A proline in the C-terminal loop of the target, a DUF1801 domain-containing protein from Gammaproteobacteria, lies against both chains of the starting antibody Fv. The site takes in this loop, several helices and the turns beside them. All structures and binding outcomes here are computed, and none has been checked by experiment.

Target sequence: MESIIKDYPINAKLYLQKLDQWITQLCEQHNLGPIEQSVKWGEASFSVKTGSPIRMDWKAKAPEYVSLFFNCQAKLVDTFRELYGDQLSLVGNRELALPLDQPIPEEAVKHCLLLALTYKKVKHLPLLGA

Starting Fv: VH: DVQLQESGPSLVKPSQTLSLTCSVTGDSLTLLTSSWIRKFPGNRLEYMGYVVLERLIRYNPSLKSRISITRDTSKNQYYLDLNSVTTEDTATYYCANGGLVYWGQGTLVTVSA VL: DIVLTQSPATLSVTPGNSVSLSCRASQSIGNNLHWYQQKSHESPRLLIKYASELDSGIPSRFRGRGRGTRFRLSINSVETEDFGMYFCQQYKRGLVTFGGGTKLEIK

Predicted structure:
């Protein structure tokens, strides 16, 4: 990840690094992994056997946000909207947008990340077991 | 498969704290939402609240000043404390996991002098 | 608060006949409505998720439909094992609520 964000604004880099750290911590705490990191469509991508891929990026066309991206065919963003639609900016069927001028809602975002990281284990449950 | 079992007293006096334990066996407790539900006489169900992760907790607002839900993942258990009970708290209490998919057998708690 | 109203409160039926149970939400909940069965001396059992998706192992005689504020559970050719309580349930904005239930009993 560090190489692809090298030229990003410092606040965007800090947000992306924090999200990376949270994915790593959740996987360690819950024995998920190993984490496979890659780059897909220019975006950092995080995959584990038990889950659905998580991508993250900052885009110059929308410089005020860092975004998380999820599989649009999964029930992830729809579930996040039901759980946290009054706290999180959820766009379409695949994007969670995080404003750079506000603290990240840590507990809500960590829960969304966990749902993605465990998706294959929970996809049969209402609201993914939340 | 996940199995849940409630334990605790069947009789509690008014003004005391009702304390229940849910013991989880089978699959991991830590990945799923851990919740408490109660069924009143007359078959009305009330969702009491949940805990997920270490500190993501949500309570039914009608109980918010009296309820505590906690868990101990090392024991694969989670707990309900309901303070200042009255006879209106007489119900069958269920623990549930996985978005209300896995349920315990239920335990009747009577609040009576 | 989202209120779920179930009707009728009690439904008497002869085995072999078909029935339909109603659940109405006080606000639109999309398809985020789930159905549970609770037989005597048993815990609730998930039947239908997201208004219309049968849970694994649920007989095809159960059918759910609806969206928004109006939902129905249908049981085609009721069997003796189907008698008991039926609850609708929703989860929106961090709170779970249940309907008041419909008791399905033998006529």
């Amino acid at each position: 990840m560090e190489s692809i964000i090298k030229d990003y604004p410092i606040n965007a880099k800090l947000y992306l690094q924090k999200l990376d750290q949270w994915i790593t911590q959740l996987c360690e705490q819950h024995n998920l992994g190993p984490i496979e990191q890659s780059v897909k469509w220019g975006e950092a991508s995080f995959s584990v056997k038990t889950g659905s891929p998580i991508r993250m990026d900052w885009k110059a066309k929308a410089p005020e946000y860092v975004s998380l991206f999820f599989n649009c065919q999964a029930k992830l963003v729809d579930t996040f909207r039901e759980l946290y639609g009054d706290q999180l900016s959820l766009v379409g069927n695949r994007e969670l947008a995080l404003p750079l001028d506000q603290p990240i809602p840590e507990e809500a975002v960590k829960h969304c990340l966990l749902l993605a990281l465990t998706y294959k284990k929970v996809k049969h449950l209402p609201l993914l077991g939340a | 498969d996940v199995q849940l079992q409630e334990s605790g007293p069947s009789l509690v006096k008014p003004s005391q704290t009702l304390s229940l334990t849910c013991s989880v066996t089978g699959d991991s407790l830590t990945l799923l939402t851990s919740s408490w539900i109660r069924k009143f006489p007359g078959n009305r169900l009330e969702y009491m609240g949940y805990v997920v992760l270490e500190r993501l907790i949500r309570y039914n607002p009608s109980l918010k000043s009296r309820i505590s839900i906690t868990r101990d993942t090392s024991k694969n258990q989670y707990y309900l404390d309901l303070n200042s009970v009255t006879t209106e708290d007489t119900a069958t209490y269920y623990c549930a996991n996985g978005g209300l998919v896995y349920w315990g057998q239920g335990t009747l708690v009577t609040v009576s002098a | 608060d989202i209120v779920l109203t179930q009707s009728p409160a009690t439904l008497s039926v002869t085995p072999g006949n078909s029935v339909s149970l109603s659940c109405r939400a006080s606000q639109s909940i999309g398809n985020n409505l789930h159905w549970y069965q609770q037989k005597s001396h048993e815990s609730p059992r998930l039947l239908i998720k997201y208004a219309s998706e049968l849970d694994s192992g649920i007989p095809s005689r159960f059918r759910g439909r609806g969206r928004g504020t109006r939902f129905r559970l249908s049981i085609n050719s009721v069997e003796t094992e189907d008698f008991g309580m039926y609850f609708c349930q929703q989860y929106k904005r961090g709170l779970v609520t249940f309907g008041g239930g419909t008791k399905l009993e033998i006529k």

Numbering is sequential along each chain. Binder residues are marked heavy-chain or light-chain, and all others belong to the target. Each step is compared with the baseline, the best design so far.

## Step 1

With glutamate in place of heavy-chain Leu32, glycine in place of light-chain Glu53 and serine in place of light-chain Gly94, predicted binding is impaired. The variant has no reliable pose, so its contacts are unknown. It puts a charge near Val122 and Leu125 and removes the salt-bridge partner of Lys75, and either could contribute.

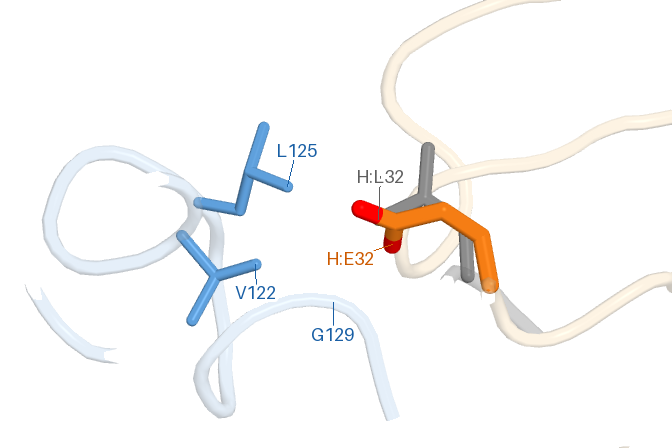
Glutamate (orange) in place of heavy-chain Leu32 (gray), overlaid on the earlier pose near target Val122, Leu125 and Gly129 (blue). Dashes in these pictures mark polar contacts in a single prediction; a bond that most other predictions lack is treated as absent in the text.

## Step 2

With phenylalanine in place of heavy-chain Glu54 and asparagine in place of light-chain Arg93, the Fv is predicted to be a superior binder. Neither new residue explains this directly: the phenylalanine has no stable contact, and the asparagine loses a backbone hydrogen bond to Glu82. Elsewhere, heavy-chain Arg55 pairs with Glu107 and heavy-chain Leu56 moves from His111 to Tyr84. Both replacements enter the baseline.

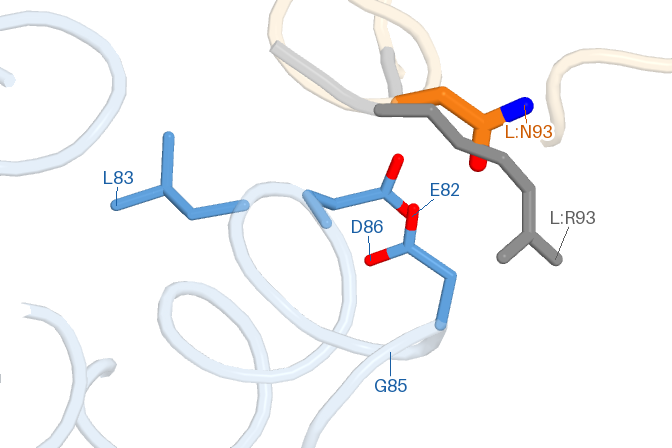
Asparagine in place of light-chain Arg93, near target Glu82 and Leu83.

## Step 3

The variant with glycine in place of heavy-chain Arg55 and arginine in place of light-chain Lys92 is predicted to bind more strongly than the baseline. The salt bridge to Glu107 goes, but the new arginine forms one with Glu82, which the lysine only grazed. Heavy-chain Phe54 gains packing against Leu26, perhaps helped by a more flexible neighbor. Both replacements are kept.

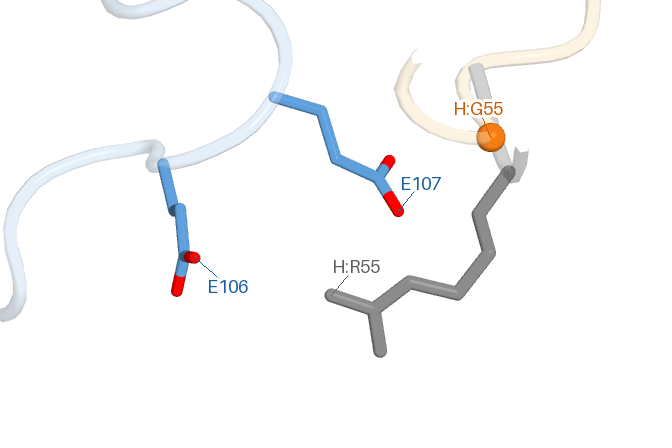
Glycine in place of heavy-chain Arg55, near target Glu106 and Glu107.

## Step 4

With proline in place of heavy-chain Ser28 and isoleucine in place of heavy-chain Leu53, modelled recognition of the target improves. The contacts offer no explanation: the first position stays clear of the target, and the second still only brushes His30 and Leu114. Both replacements carry forward.

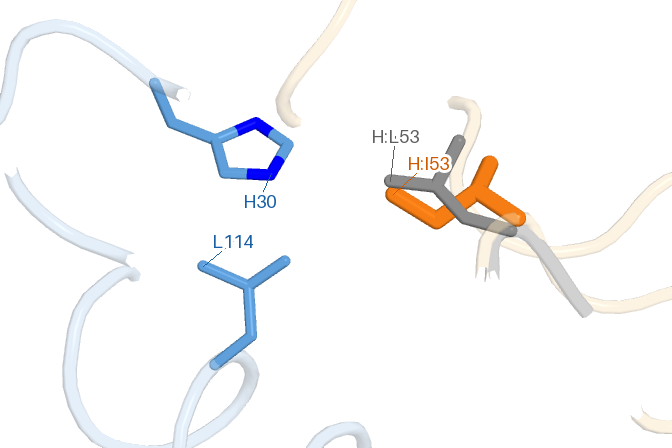
Isoleucine in place of heavy-chain Leu53, near target His30 and Leu114.

## Step 5

Carrying serine in place of heavy-chain Val52 and phenylalanine in place of light-chain Arg92, the binder forms a much weaker predicted interaction. The valine's packing on His111 and the arginine's salt bridge to Glu82 both disappear. Serine may be too short to reach the target, and phenylalanine cannot pair with a carboxylate. The baseline stands.

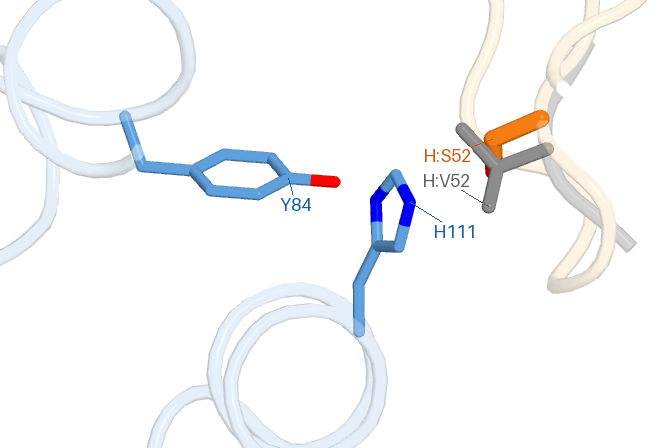
Serine in place of heavy-chain Val52, near target Tyr84 and His111.

## Step 6

With aspartate in place of heavy-chain Gly55 and phenylalanine in place of light-chain Tyr50, computed binding is severely impaired. The ring still rests on Pro126 but, lacking a hydroxyl, loses its hydrogen bond to the Leu127 backbone, and it also leaves Lys75. The aspartate makes no lasting contact and may be repelled by Glu107. Neither is kept.

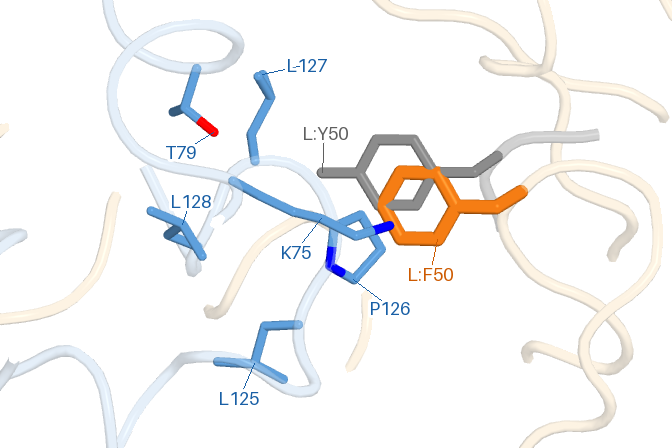
Phenylalanine in place of light-chain Tyr50, near target Lys75, Pro126 and Leu127.

## Step 7

With alanine in place of heavy-chain Leu29 and arginine in place of light-chain Lys49, the Fv is expected to be a far inferior binder. The leucine spanned the target's Leu32, Thr118 and Lys121, whereas alanine reaches only Lys121. The arginine keeps the hydrogen bond to the His124 backbone but packs on His124 instead of Pro126. Lost packing on either chain may be responsible, and both replacements are dropped.

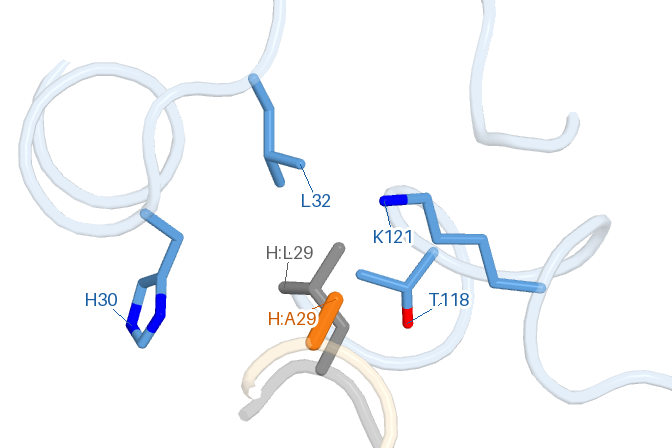
Alanine in place of heavy-chain Leu29, near target Leu32, Thr118 and Lys121.

## Step 8

The variant with methionine in place of light-chain Glu53 and threonine in place of light-chain Asn93 is predicted to bind less strongly. Threonine preserves the backbone hydrogen bond that the asparagine by now makes to Glu82, and adds packing on Asp86. Neutral methionine forfeits the salt bridge to Lys75, the likelier cause. The baseline is unchanged.

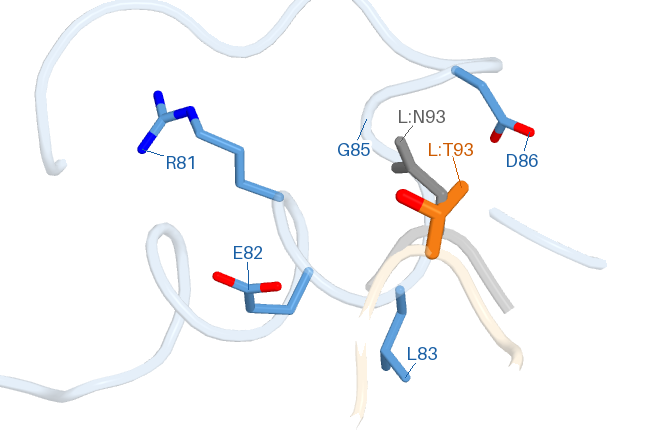
Threonine in place of light-chain Asn93, near target Glu82 and Asp86.

## Step 9

With phenylalanine in place of heavy-chain Thr30 and tyrosine in place of heavy-chain Thr33, predicted recognition is about equal to the baseline's. The phenylalanine adds packing on Val122, and the tyrosine packs on and hydrogen-bonds to His111. Heavy-chain Leu29 and Leu32 both lose some packing, however, which may offset those gains. Neither replacement is adopted.

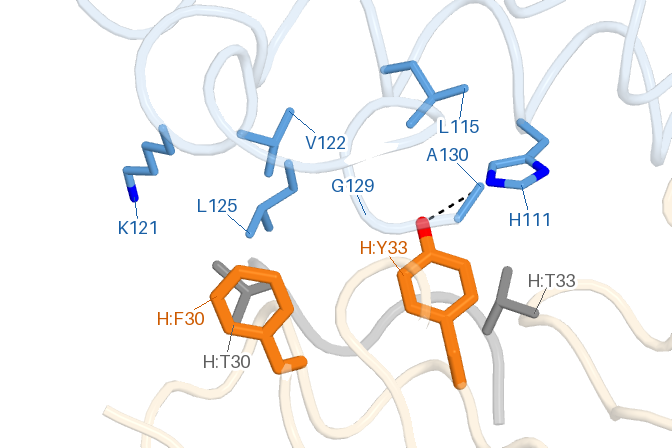
Phenylalanine and tyrosine in place of heavy-chain Thr30 and Thr33, near target His111, Val122, Leu125 and Ala130.

## Step 10

Carrying leucine in place of heavy-chain Thr30 and phenylalanine in place of light-chain His34, the binder forms a stronger modelled interaction. The leucine touches Leu125 more lightly than the threonine did. The phenylalanine packs against Pro126, which the histidine only skimmed. Aromatic rings pair well with proline, so this is a plausible source of the gain. Both join the baseline.

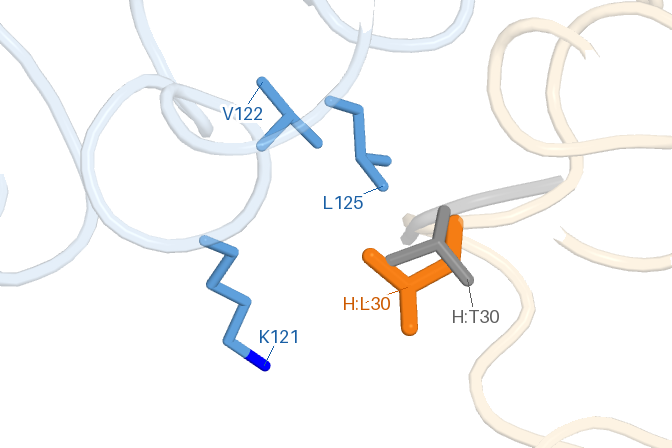
Leucine in place of heavy-chain Thr30, near target Lys121, Val122 and Leu125.

## Step 11

With glycine in place of heavy-chain Leu56 and lysine in place of heavy-chain Arg58, predicted binding is impaired. Glycine has no side chain to cover Tyr84, Glu107 and Ala108. Lysine retains the positive charge but not the salt bridge to Asp86, perhaps because it lacks arginine's reach. Both are discarded.

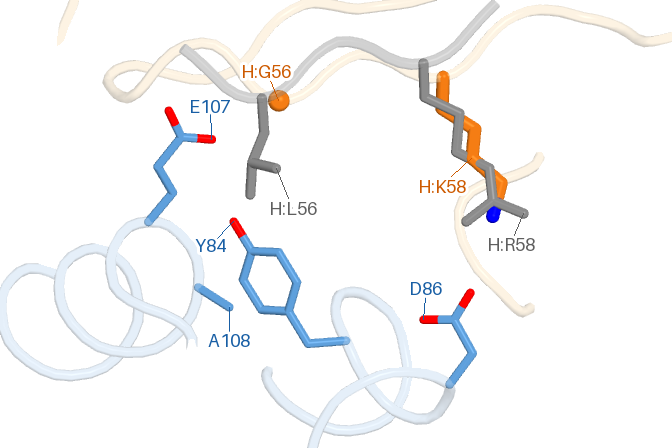
Glycine and lysine in place of heavy-chain Leu56 and Arg58, near target Tyr84, Asp86, Glu107 and Ala108.

## Step 12

With glycine in place of heavy-chain Asp27 and tryptophan in place of heavy-chain Gly55, the Fv is predicted to be a much poorer binder. No dependable pose emerges. The aspartate that paired with Lys121 is gone, and tryptophan may crowd Glu107 or distort its own loop. The baseline holds.

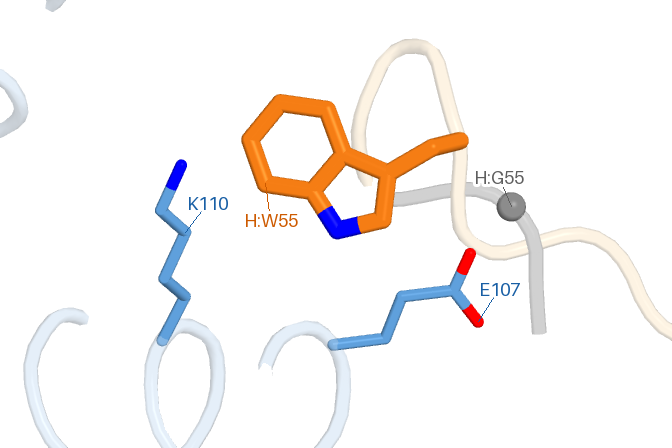
Tryptophan in place of heavy-chain Gly55, near target Glu107 and Lys110.

## Step 13

The variant with isoleucine in place of heavy-chain Leu30, glutamine in place of heavy-chain Val52 and arginine in place of light-chain Tyr91 is expected to bind more strongly. The glutamine trades packing on His111 for hydrogen bonds to Tyr84 and the Glu107 backbone. The arginine no longer packs on Glu82, but stays against Leu83 and Leu127 and hydrogen-bonds to the backbone of C-terminal Ala130. The isoleucine's contacts remain faint. Long side chains with polar tips appear to suit the other two positions, though their shares cannot be separated. All three are kept.

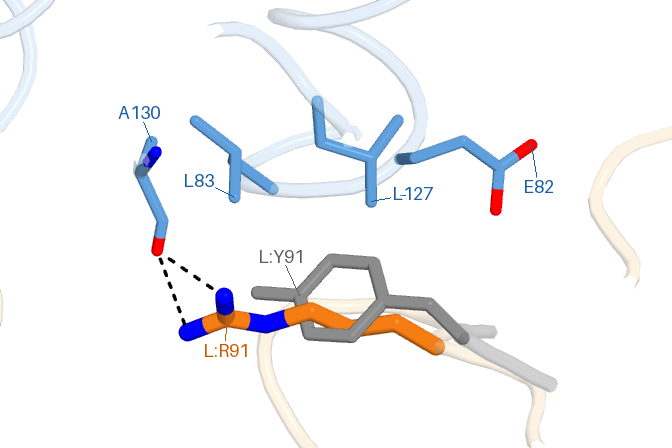
Arginine in place of light-chain Tyr91, near target Glu82, Leu83, Leu127 and Ala130.

## Step 14

With histidine in place of heavy-chain Leu32, arginine in place of heavy-chain Gly99 and alanine in place of light-chain Arg91, computed recognition is far poorer. The histidine gains contacts with His111 and Leu115, and the new arginine with Pro126 and Ala130. Yet the glycine's backbone hydrogen bond to Gly129 is lost, alanine gives up the hold on Leu83, Leu127 and Ala130, and heavy-chain Arg58 parts from Asp86. The added bulk may displace better interactions. None carries forward.

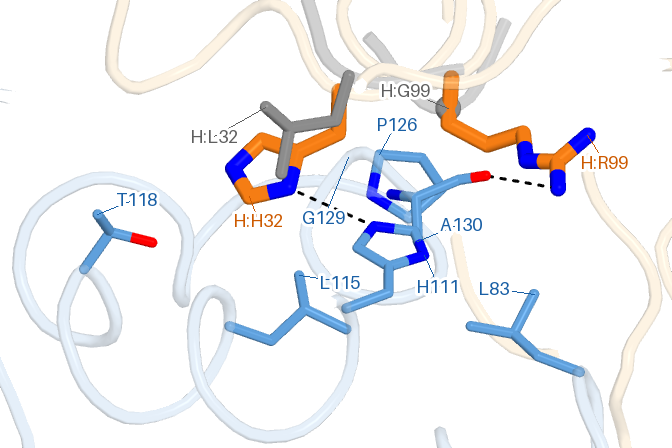
Histidine and arginine in place of heavy-chain Leu32 and Gly99, near target His111, Leu115, Pro126, Gly129 and Ala130.

## Step 15

Carrying methionine in place of heavy-chain Gln52, phenylalanine in place of heavy-chain Gly98 and tyrosine in place of light-chain Phe34, the binder forms a far weaker predicted interaction. Methionine packs on His111 but loses both of the glutamine's hydrogen bonds. The phenylalanine packs on Leu125 and the tyrosine stays on Pro126, while heavy-chain Asp27 loses its salt bridge to Lys121. The missing polar contacts may outweigh the new packing. The baseline stays.

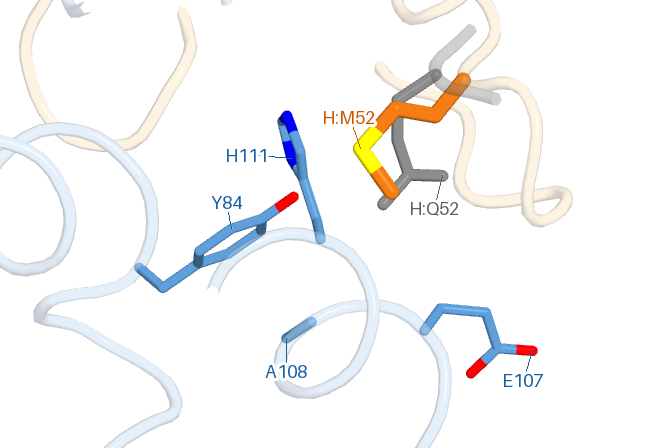
Methionine in place of heavy-chain Gln52, near target Tyr84, Glu107 and His111.

## What the target wants

The best design is the one from step 13, with a confidently modelled interface and far better predicted binding than the starting Fv.

Final Fv: VH: DVQLQESGPSLVKPSQTLSLTCSVTGDPLILLTSSWIRKFPGNRLEYMGYVQIFGLIRYNPSLKSRISITRDTSKNQYYLDLNSVTTEDTATYYCANGGLVYWGQGTLVTVSA VL: DIVLTQSPATLSVTPGNSVSLSCRASQSIGNNLFWYQQKSHESPRLLIKYASELDSGIPSRFRGRGRGTRFRLSINSVETEDFGMYFCQQRRNGLVTFGGGTKLEIK

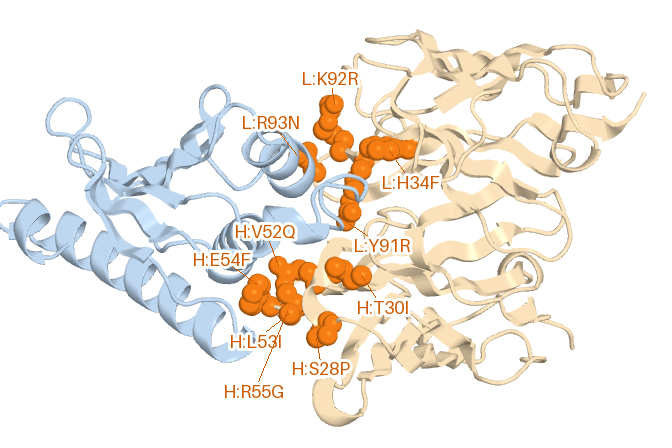
The final complex, with the target pale blue, the binder pale orange and side chains that differ from the start as orange spheres.

Every step combines replacements, so preferences at single positions are inferences. At the target's C-terminal loop, the predictions favor packing around Pro126, supplied by heavy-chain Val101 and light-chain Phe34, Leu46 and Lys49. They also favor hydrogen bonds to the loop's backbone, from light-chain Lys49, Tyr50 and Arg91 and heavy-chain Thr33 and Gly99.

On the helices, they favor hydrophobic side chains at heavy-chain Leu29, Leu32, Phe54 and Leu56, with polar heavy-chain Gln52 reaching Tyr84 and Glu107. Charges are best matched: heavy-chain Asp27 with Lys121, heavy-chain Arg58 with Asp86, light-chain Glu53 with Lys75 and light-chain Arg92 with Glu82.

The predictions argue against breaking those pairs, trimming the packing leucines, removing the hydroxyl of light-chain Tyr50, or putting acid or bulk at heavy-chain Gly55. Large side chains at heavy-chain Gly98 and Gly99 also appear only in much weaker predicted binders, despite the contacts they add.